Designing an antibody Fv against a histidine kinase

The starting design is an antibody Fv that sits against a mostly helical surface of a histidine kinase from Negativicutes.

The target sequence, possibly a single domain: MENEKQNIINGKEQEIINLTNDLTSPVSAIGDYKIIKCYEAALLGKNDMPYDVNGLVEQRQAVRDKINALQAEVKALRAEAQAE

The starting design: VH: QVQLVQSGAEVKKPGASVKVSCKASGYIPSINVANWVRQATGQGLEWMGWMFLGIDSSGYAQKFQGRVTMTRNTSISTAYMELSSLRSEDTAVYYCARVFIEESGGEILFKEVWGQGTTVTVSS VL: QSVLTQPPSVSAAPGQKVTISCSGSSSTFGSLGFYWYQQLPGTAPKLLIYSNNIRSSGIPDRFSGSKSGTSATLGITGLQTGDEADYYCGTADSSGTVSRVFGGGTKLTVL

Computed backbone of the complex, before any changes:
């Protein structure tokens, strides 16, 4: 029973790691690198962005929402394990 | 509507360090860029460097390499600038300016907001 | 290092028009966007114009910007006594790590 809850927690924590990598990886389609390039273009006074900023922000927000939901699930599971 | 509030005035002796904070009050996107700019009395603006909040990226002006350290605490929307080995020539007002891109009605807007400034006086 | 040159001062009467010039060295200024800042006495700078001619949010259309070659110009029409301030041009410098460069500033007096 406790081992099963810990296995579920471990799986959710691994999914959080994978989703976080989607935000931070230099090869991700929605990675931090693309946001940095947009800000560099803005600082250089360029009017056209190298990437679709609206699309990036929307897709990244969906990933952050999923991460937040998983973190809440892990927190709830850990609270259940302590109450037992 | 976002306001940047910087830490209070500092008086330092040569050779000391100073750390200036810059906290955003109100809404600001979690990803933004803190720029640090100083202005000696009666002088122009001098850029010191930049640091992202929400992303691990920064860059320092060559003049300040080795003396400046910029840090952040993204959870409280605060940027920090520390300048070490202070000299009398470092006496200035130190500003933070936050740059961010904001979306409104499908339009991309560039925003830049400045803090009130922090006076640092270096005297023996 | 890149240098942005501004006249040290300009003046004009209320209701008039004034222009403030900003001239860059010949390095990379031809492809860069220019910024303009207003600094009222005793206050922090405020962004007026970015990307040569785009007004920042809340800036009235009597402020305008333009660029020609390596030079930029801030125009102010319908001058008001509250426009009396220091004005700075700025640009990015991409000859190494992306950085910012400011002009020396222009004091506008409204008489």
């Amino acid at each position: 029973m406790e081992n099963e809850k810990q296995n579920i927690i471990n799986g959710k924590e691994q999914e959080i790691i994978n989703l976080t990598n989607d935000l931070t990886s230099p090869v991700s389609a929605i990675g931090d690198y693309k946001i940095i390039k947009c800000y560099e273009a803005a600082l250089l006074g360029k009017n056209d962005m190298p990437y679709d900023v609206n699309g990036l922000v929307e897709q990244r927000q969906a990933v952050r929402d999923k991460i937040n939901a998983l973190q809440a699930e892990v927190k709830a599971l850990r609270a259940e394990a302590q109450a037992e | 509507q976002v306001q940047l509030v910087q830490s209070g005035a500092e008086v330092k002796k040569p050779g000391a360090s100073v750390k200036v904070s810059c906290k955003a009050s109100g809404y600001i996107p979690s990803i933004n860029v803190a720029n640090w700019v100083r202005q000696a009395t009666g002088q122009g603006l001098e850029w010191m460097g930049w640091m992202f909040l929400g992303i691990d990226s920064s860059g320092y002006a060559q003049k300040f390499q080795g003396r400046v350290t910029m840090t952040r605490n993204t959870s409280i929307s605060t940027a920090y600038m520390e300048l070490s080995s202070l000299r009398s020539e470092d006496t200035a007002v130190y500003y933070c300016a936050r740059v961010f891109i904001e979306e409104s009605g499908g339009e991309i807007l560039f925003k830049e907001v400045w803090g009130q400034g922090t006076t640092v006086t270096v005297s023996s | 290092q890149s240098v942005l040159t501004q006249p040290p001062s300009v003046s004009a009467a209320p209701g008039q028009k004034v222009t403030i010039s900003c001239s860059g060295s010949s390095s990379t200024f031809g492809s860069l966007g220019f910024y303009w800042y207003q600094q009222l006495p005793g206050t922090a700078p405020k962004l007026l114009i970015y990307s040569n001619n785009i007004r920042s949010s809340g800036i009235p259309d009597r402020f305008s910007g333009s660029k020609s070659g390596t030079s930029a110009t801030l125009g102010i029409t319908g001058l008001q006594t509250g426009d009396e301030a220091d004005y700075y041009c700025g640009t990015a410098d991409s000859s190494g790590t992306v950085s910012r460069v400011f002009g020396g500033g222009t004091k506008l007096t409204v008489l």

Binder residues are marked HC (heavy chain) or LC (light chain) and numbered sequentially along each chain; unmarked residues belong to the target. The heavy chain covers the hydrophobic side chains I35, I36, Y39 and A42 and reaches D32 and N54. The light chain meets L43, L44 and the following loop, often through the target's backbone. All structures, and every verdict on whether binding rises, falls or holds, are computed rather than measured. Each trial modifies the incumbent, the best design so far.

Trial 1. HC F52N/F100W replaces a ring resting on I36 and Y39 and enlarges another that grazes Y39. Under these mutations, the interface is predicted to become weaker. No reliable pose emerges. Asparagine probably covers this hydrophobic patch poorly, although the tryptophan may also contribute.

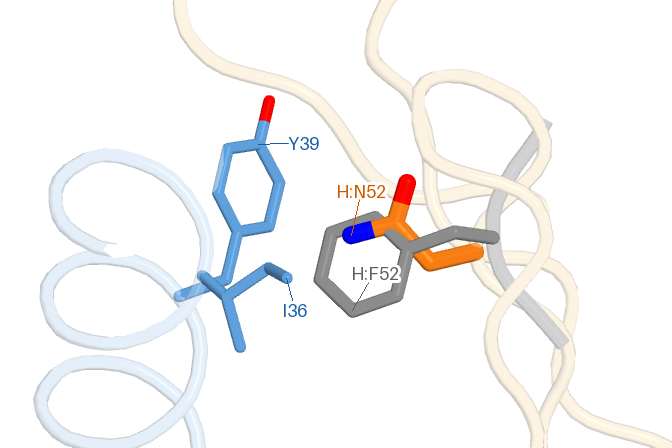
HC F52N is overlaid on the earlier pose, with the old side chain gray, the new one orange, and target I36 and Y39 blue. Throughout, dashed lines are the polar contacts of just the one model drawn; the text counts only contacts that most of the models share.

Trial 2. LC Y35F/I54M removes a hydroxyl that hydrogen-bonds to the backbone of A42 and L43, and replaces an isoleucine that brushes N47. Following these mutations, the Fv is expected to bind about as strongly as before, and the incumbent stays. LC F35 has no lasting contact, but LC M54 meets G45, LC L32 reaches L43, and LC S51 engages L44. These gains may offset the lost bonds.

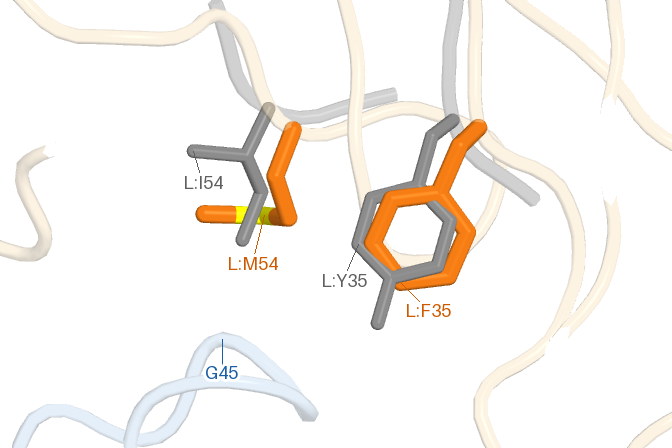
LC Y35F/I54M is shown with target G45, the old binder overlaid on the new pose.

Trial 3. LC L32E places a carboxylate where leucine lies against L44. Relative to the incumbent, it is predicted to bind worse. The variant cannot be placed with confidence, but a charged group is a plausible misfit against a hydrocarbon side chain.

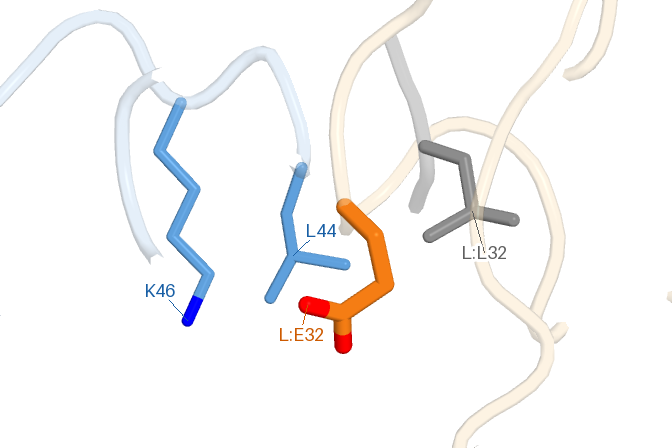
LC L32E is shown with target L44 and K46.

Trial 4. HC S57L/LC A92L enlarges a serine at the edge of I36 and an alanine tucked against L43 and L44. Due to these mutations, the modelled interaction is undermined. The pose is uncertain; crowding at LC 92 is possible, but the two effects cannot be separated.

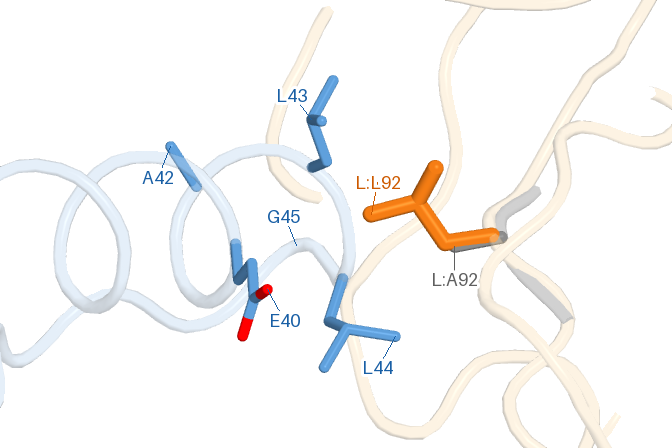
LC A92L is overlaid on the earlier pose beside target L43 and L44.

Trial 5. HC W50M/S57L/I101M/E103N alters two loops. HC W50 has no stable contact, HC S57 skims I36, and HC E103 touches N54. HC I101 lies against C38, Y39 and A42, with a backbone hydrogen bond to Y39. Once the mutations are made, the predicted interaction is weakened. Without a dependable pose, the cause remains open.

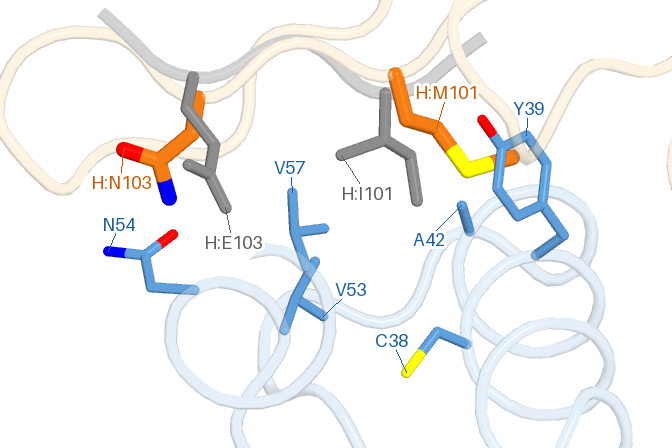
HC I101M/E103N is overlaid on the earlier pose near target Y39, A42 and N54.

Trial 6. HC I101Y/LC A92F introduces rings where isoleucine meets C38, Y39 and A42 and alanine meets L43 and L44. Built from the incumbent, this variant is computed to be the weaker binder. Its placement is unresolved. One or both rings may be too bulky to fit against the helix.

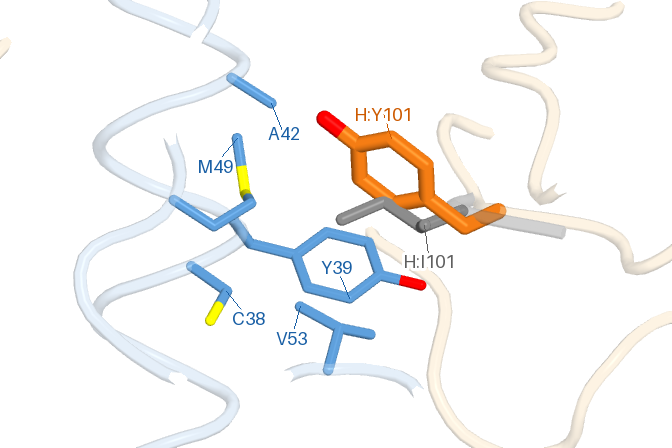
HC I101Y is overlaid on the earlier pose beside target C38, Y39 and A42.

Trial 7. HC I101L/E103V reshapes the same isoleucine and exchanges the glutamate against N54 for valine. Under these mutations, the interface is predicted to become stronger, and the variant becomes the incumbent. HC L101 keeps Y39 and A42, while HC V103 touches V53 as well as N54. Elsewhere, LC S94 gains L44 and LC V98 gains E40. A small nonpolar neighbor plausibly suits V53 better than a carboxylate does.

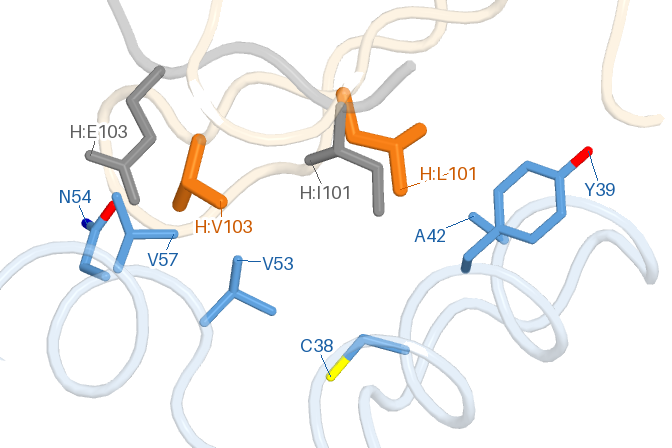
HC I101L/E103V is shown with target Y39, A42, V53 and N54.

Trial 8. HC V33A/LC S51N trims a valine that rests on Y39 and enlarges a serine that now only grazes G45. Following these mutations, the Fv is expected to bind much more weakly. No trustworthy pose results. Lost packing around Y39, crowding at the target's loop, or both could be responsible.

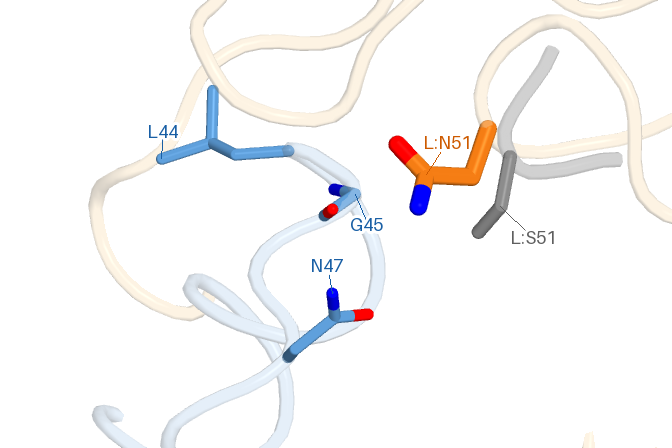
LC S51N is overlaid on the earlier pose near target L44, G45 and N47.

Trial 9. LC G33A adds a methyl group to a residue whose backbone hydrogen-bonds to that of L44. Relative to the incumbent, it is predicted to bind better, and it is carried forward. The hydrogen bond persists, while HC F110 loses A42. The contacts do not explain the gain; alanine may stiffen the loop in a useful shape.

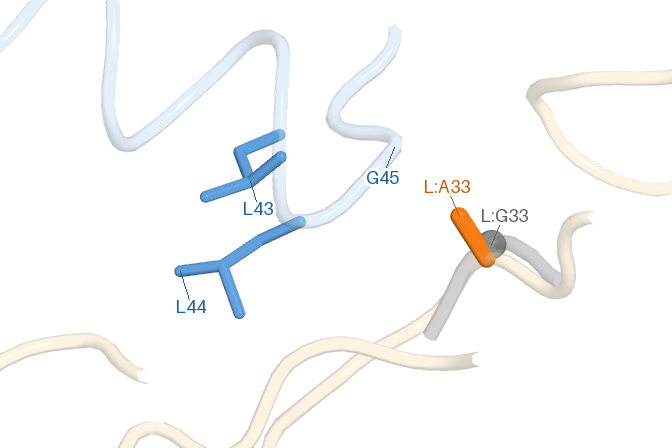
LC G33A is shown with target L43, L44 and G45.

Trial 10. LC V98E substitutes glutamate for the valine against E40. Due to this mutation, the modelled interaction is severely undermined. The binding geometry is uncertain, but repulsion between neighboring carboxylates is a likely cause.

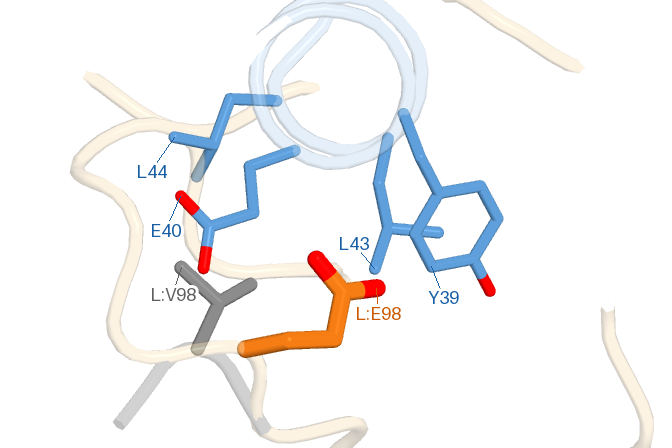
LC V98E is overlaid on the earlier pose beside target Y39, E40, L43 and L44.

Trial 11. HC I108V/LC V98L shortens a side chain touching M49 and lengthens the one touching E40. Once both mutations are made, the predicted interaction is strengthened, giving a new incumbent. HC V108 retains M49, LC L98 spans Y39, E40 and L43, and HC F110 regains A42. Leucine's longer uncharged reach is a plausible explanation, although neither mutation is tested alone.

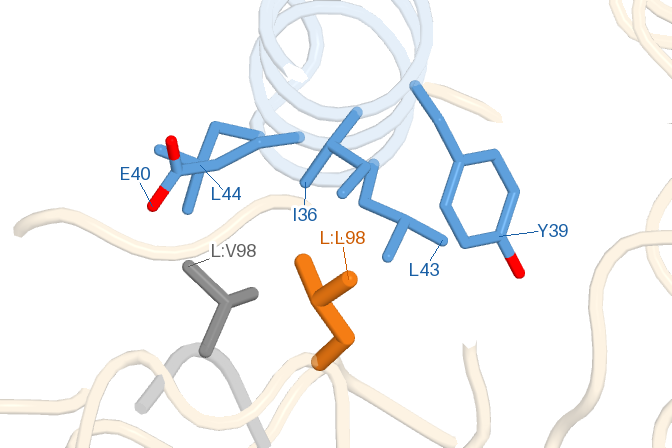
LC V98L is shown with target Y39, E40 and L43.

Trial 12. HC I55R/LC S31D puts charges in place of an isoleucine against D32 and I36 and a serine that brushes L44. Built from the incumbent, this variant is computed to be by far the weaker binder. It has no well-defined pose. Arginine could in principle pair with D32 but may cover I36 poorly, and aspartate may be unwelcome near L44.

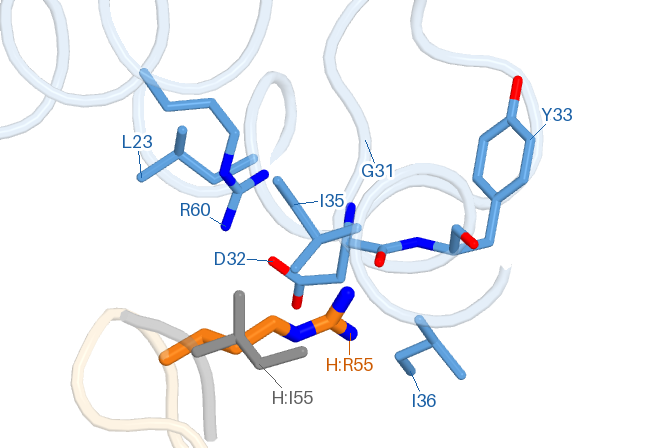
HC I55R is overlaid on the earlier pose near target D32, I35, I36 and R60.

Trial 13. HC P29S/G54D/I55L/LC S31K revisits those two positions and also changes a proline just touching V57 and a glycine skimming R60 and R64. Under these mutations, the interface is predicted to become stronger, and all four enter the incumbent. HC D54 lies against R64, and HC L55 covers I35 alongside D32 and I36. HC S29 and LC K31 remain peripheral. Charge attraction and broader hydrophobic coverage may both help, but their shares are unknown.

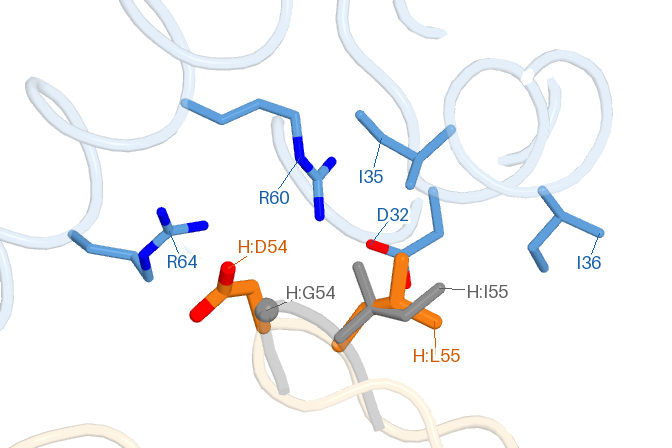
HC G54D/I55L is shown with target D32, I35, I36, R60 and R64.

Trial 14. HC L101I restores isoleucine at a position now resting on A42. Following this mutation, the Fv is expected to bind about as strongly as before, so leucine stays. The A42 contact is unchanged. Either isomer appears to fit, suggesting that the gain in trial 7 owes more to HC E103V, although the background has since changed.

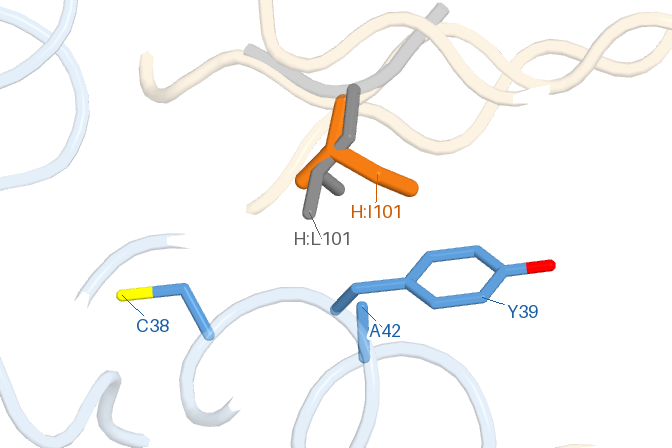
HC L101I is shown with target C38, Y39 and A42.

Trial 15. HC E102T/L109I changes a glutamate on the fringe of V53 and N54 and a leucine with no persistent target contact. Relative to the incumbent, it is predicted to bind about the same and is not adopted. Both positions remain marginal, which probably explains their tolerance. Elsewhere, LC R100 gains L43 and LC S94 loses L44.

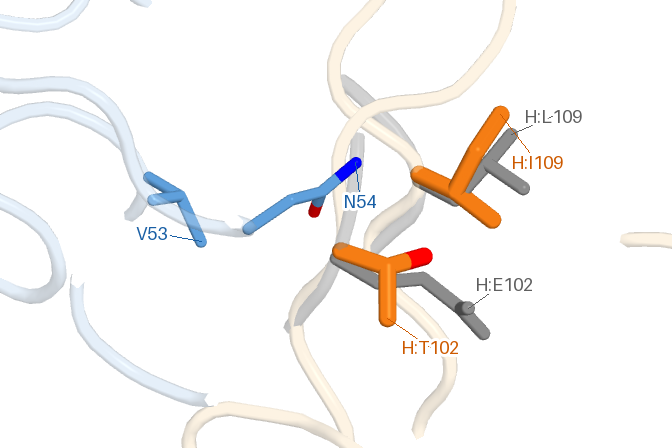
HC E102T/L109I is shown with target V53 and N54.

Trial 16. LC I54K introduces lysine where isoleucine now makes no lasting contact. With this mutation, the modelled interaction is essentially undisturbed, and the incumbent stands. The lysine hydrogen-bonds to N47, while LC S94 loses L44. A hydrogen bond at the rim may add little because it competes with water.

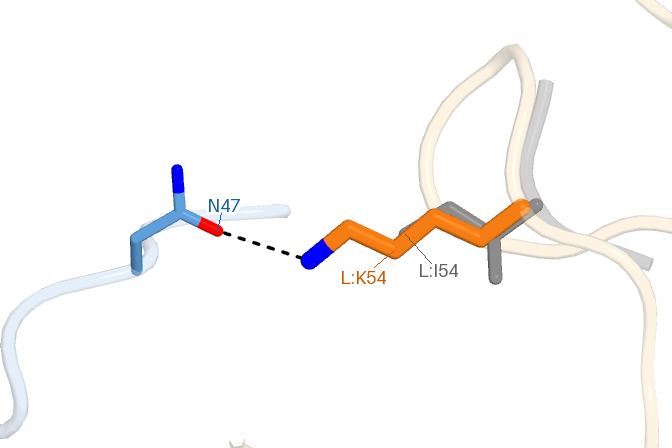
LC I54K is shown with target N47.

Trial 17. HC V103H/LC A33T enlarges two side chains. The valine touches V53 and makes a backbone hydrogen bond to N54, and the alanine rests on L44. Once these mutations are made, the predicted interaction is weakened. Both positions keep their contacts, HC H103 adds packing against N54, and LC T33 hydrogen-bonds to the L44 backbone. However, HC V108 loses N47 and LC S94 loses L44. The larger, more polar groups may displace their neighbors or be costly to bury.

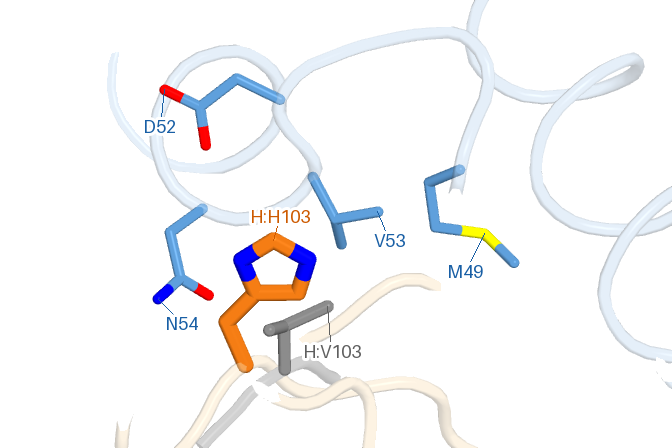
HC V103H is shown with target M49, D52, V53 and N54.

The best design overall comes from trial 13. It carries HC P29S/G54D/I55L/I101L/E103V/I108V and LC S31K/G33A/V98L. Its interface is modelled with confidence, and it is predicted to bind far better than the starting design.

The final design: VH: QVQLVQSGAEVKKPGASVKVSCKASGYISSINVANWVRQATGQGLEWMGWMFLDLDSSGYAQKFQGRVTMTRNTSISTAYMELSSLRSEDTAVYYCARVFLEVSGGEVLFKEVWGQGTTVTVSS VL: QSVLTQPPSVSAAPGQKVTISCSGSSSTFGKLAFYWYQQLPGTAPKLLIYSNNIRSSGIPDRFSGSKSGTSATLGITGLQTGDEADYYCGTADSSGTLSRVFGGGTKLTVL

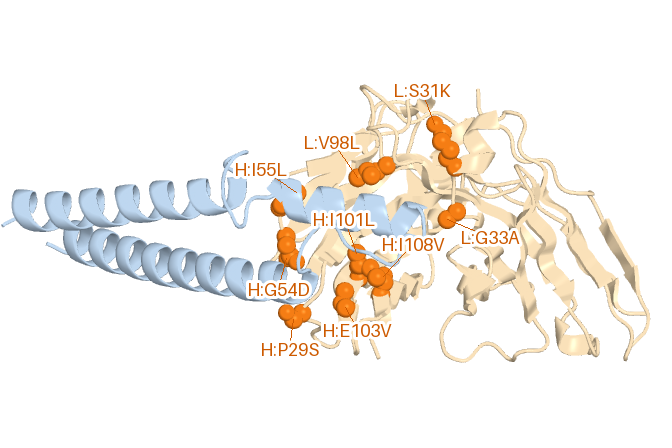
The final complex shows the target in pale blue and the binder in pale orange, with side chains that differ from the start as orange spheres.

The predictions favor closely fitted nonpolar coverage of the target from I35 to L44. HC I31, F52 and L55 cover I35, with the latter two also on I36. HC V33, HC V99 and LC L98 surround Y39, to which HC N35 hydrogen-bonds. Leucine or isoleucine at HC 101 joins HC F110 over A42, and alanines at LC 33 and 92 suit L44 and L43. Beyond this stretch, the favored combinations place valine at HC 103 against V53, valine at HC 108 against M49, and aspartate at HC 54 beside R64.

The predictions most directly disfavor glutamate at LC 32, beside L44, and especially at LC 98, beside E40. Less certainly, because the mutations come in groups, they argue against shrinking HC V33 or F52, placing arginine at HC 55, and adding bulk beyond the favored residues at HC 101, HC 103, LC 33 or LC 92.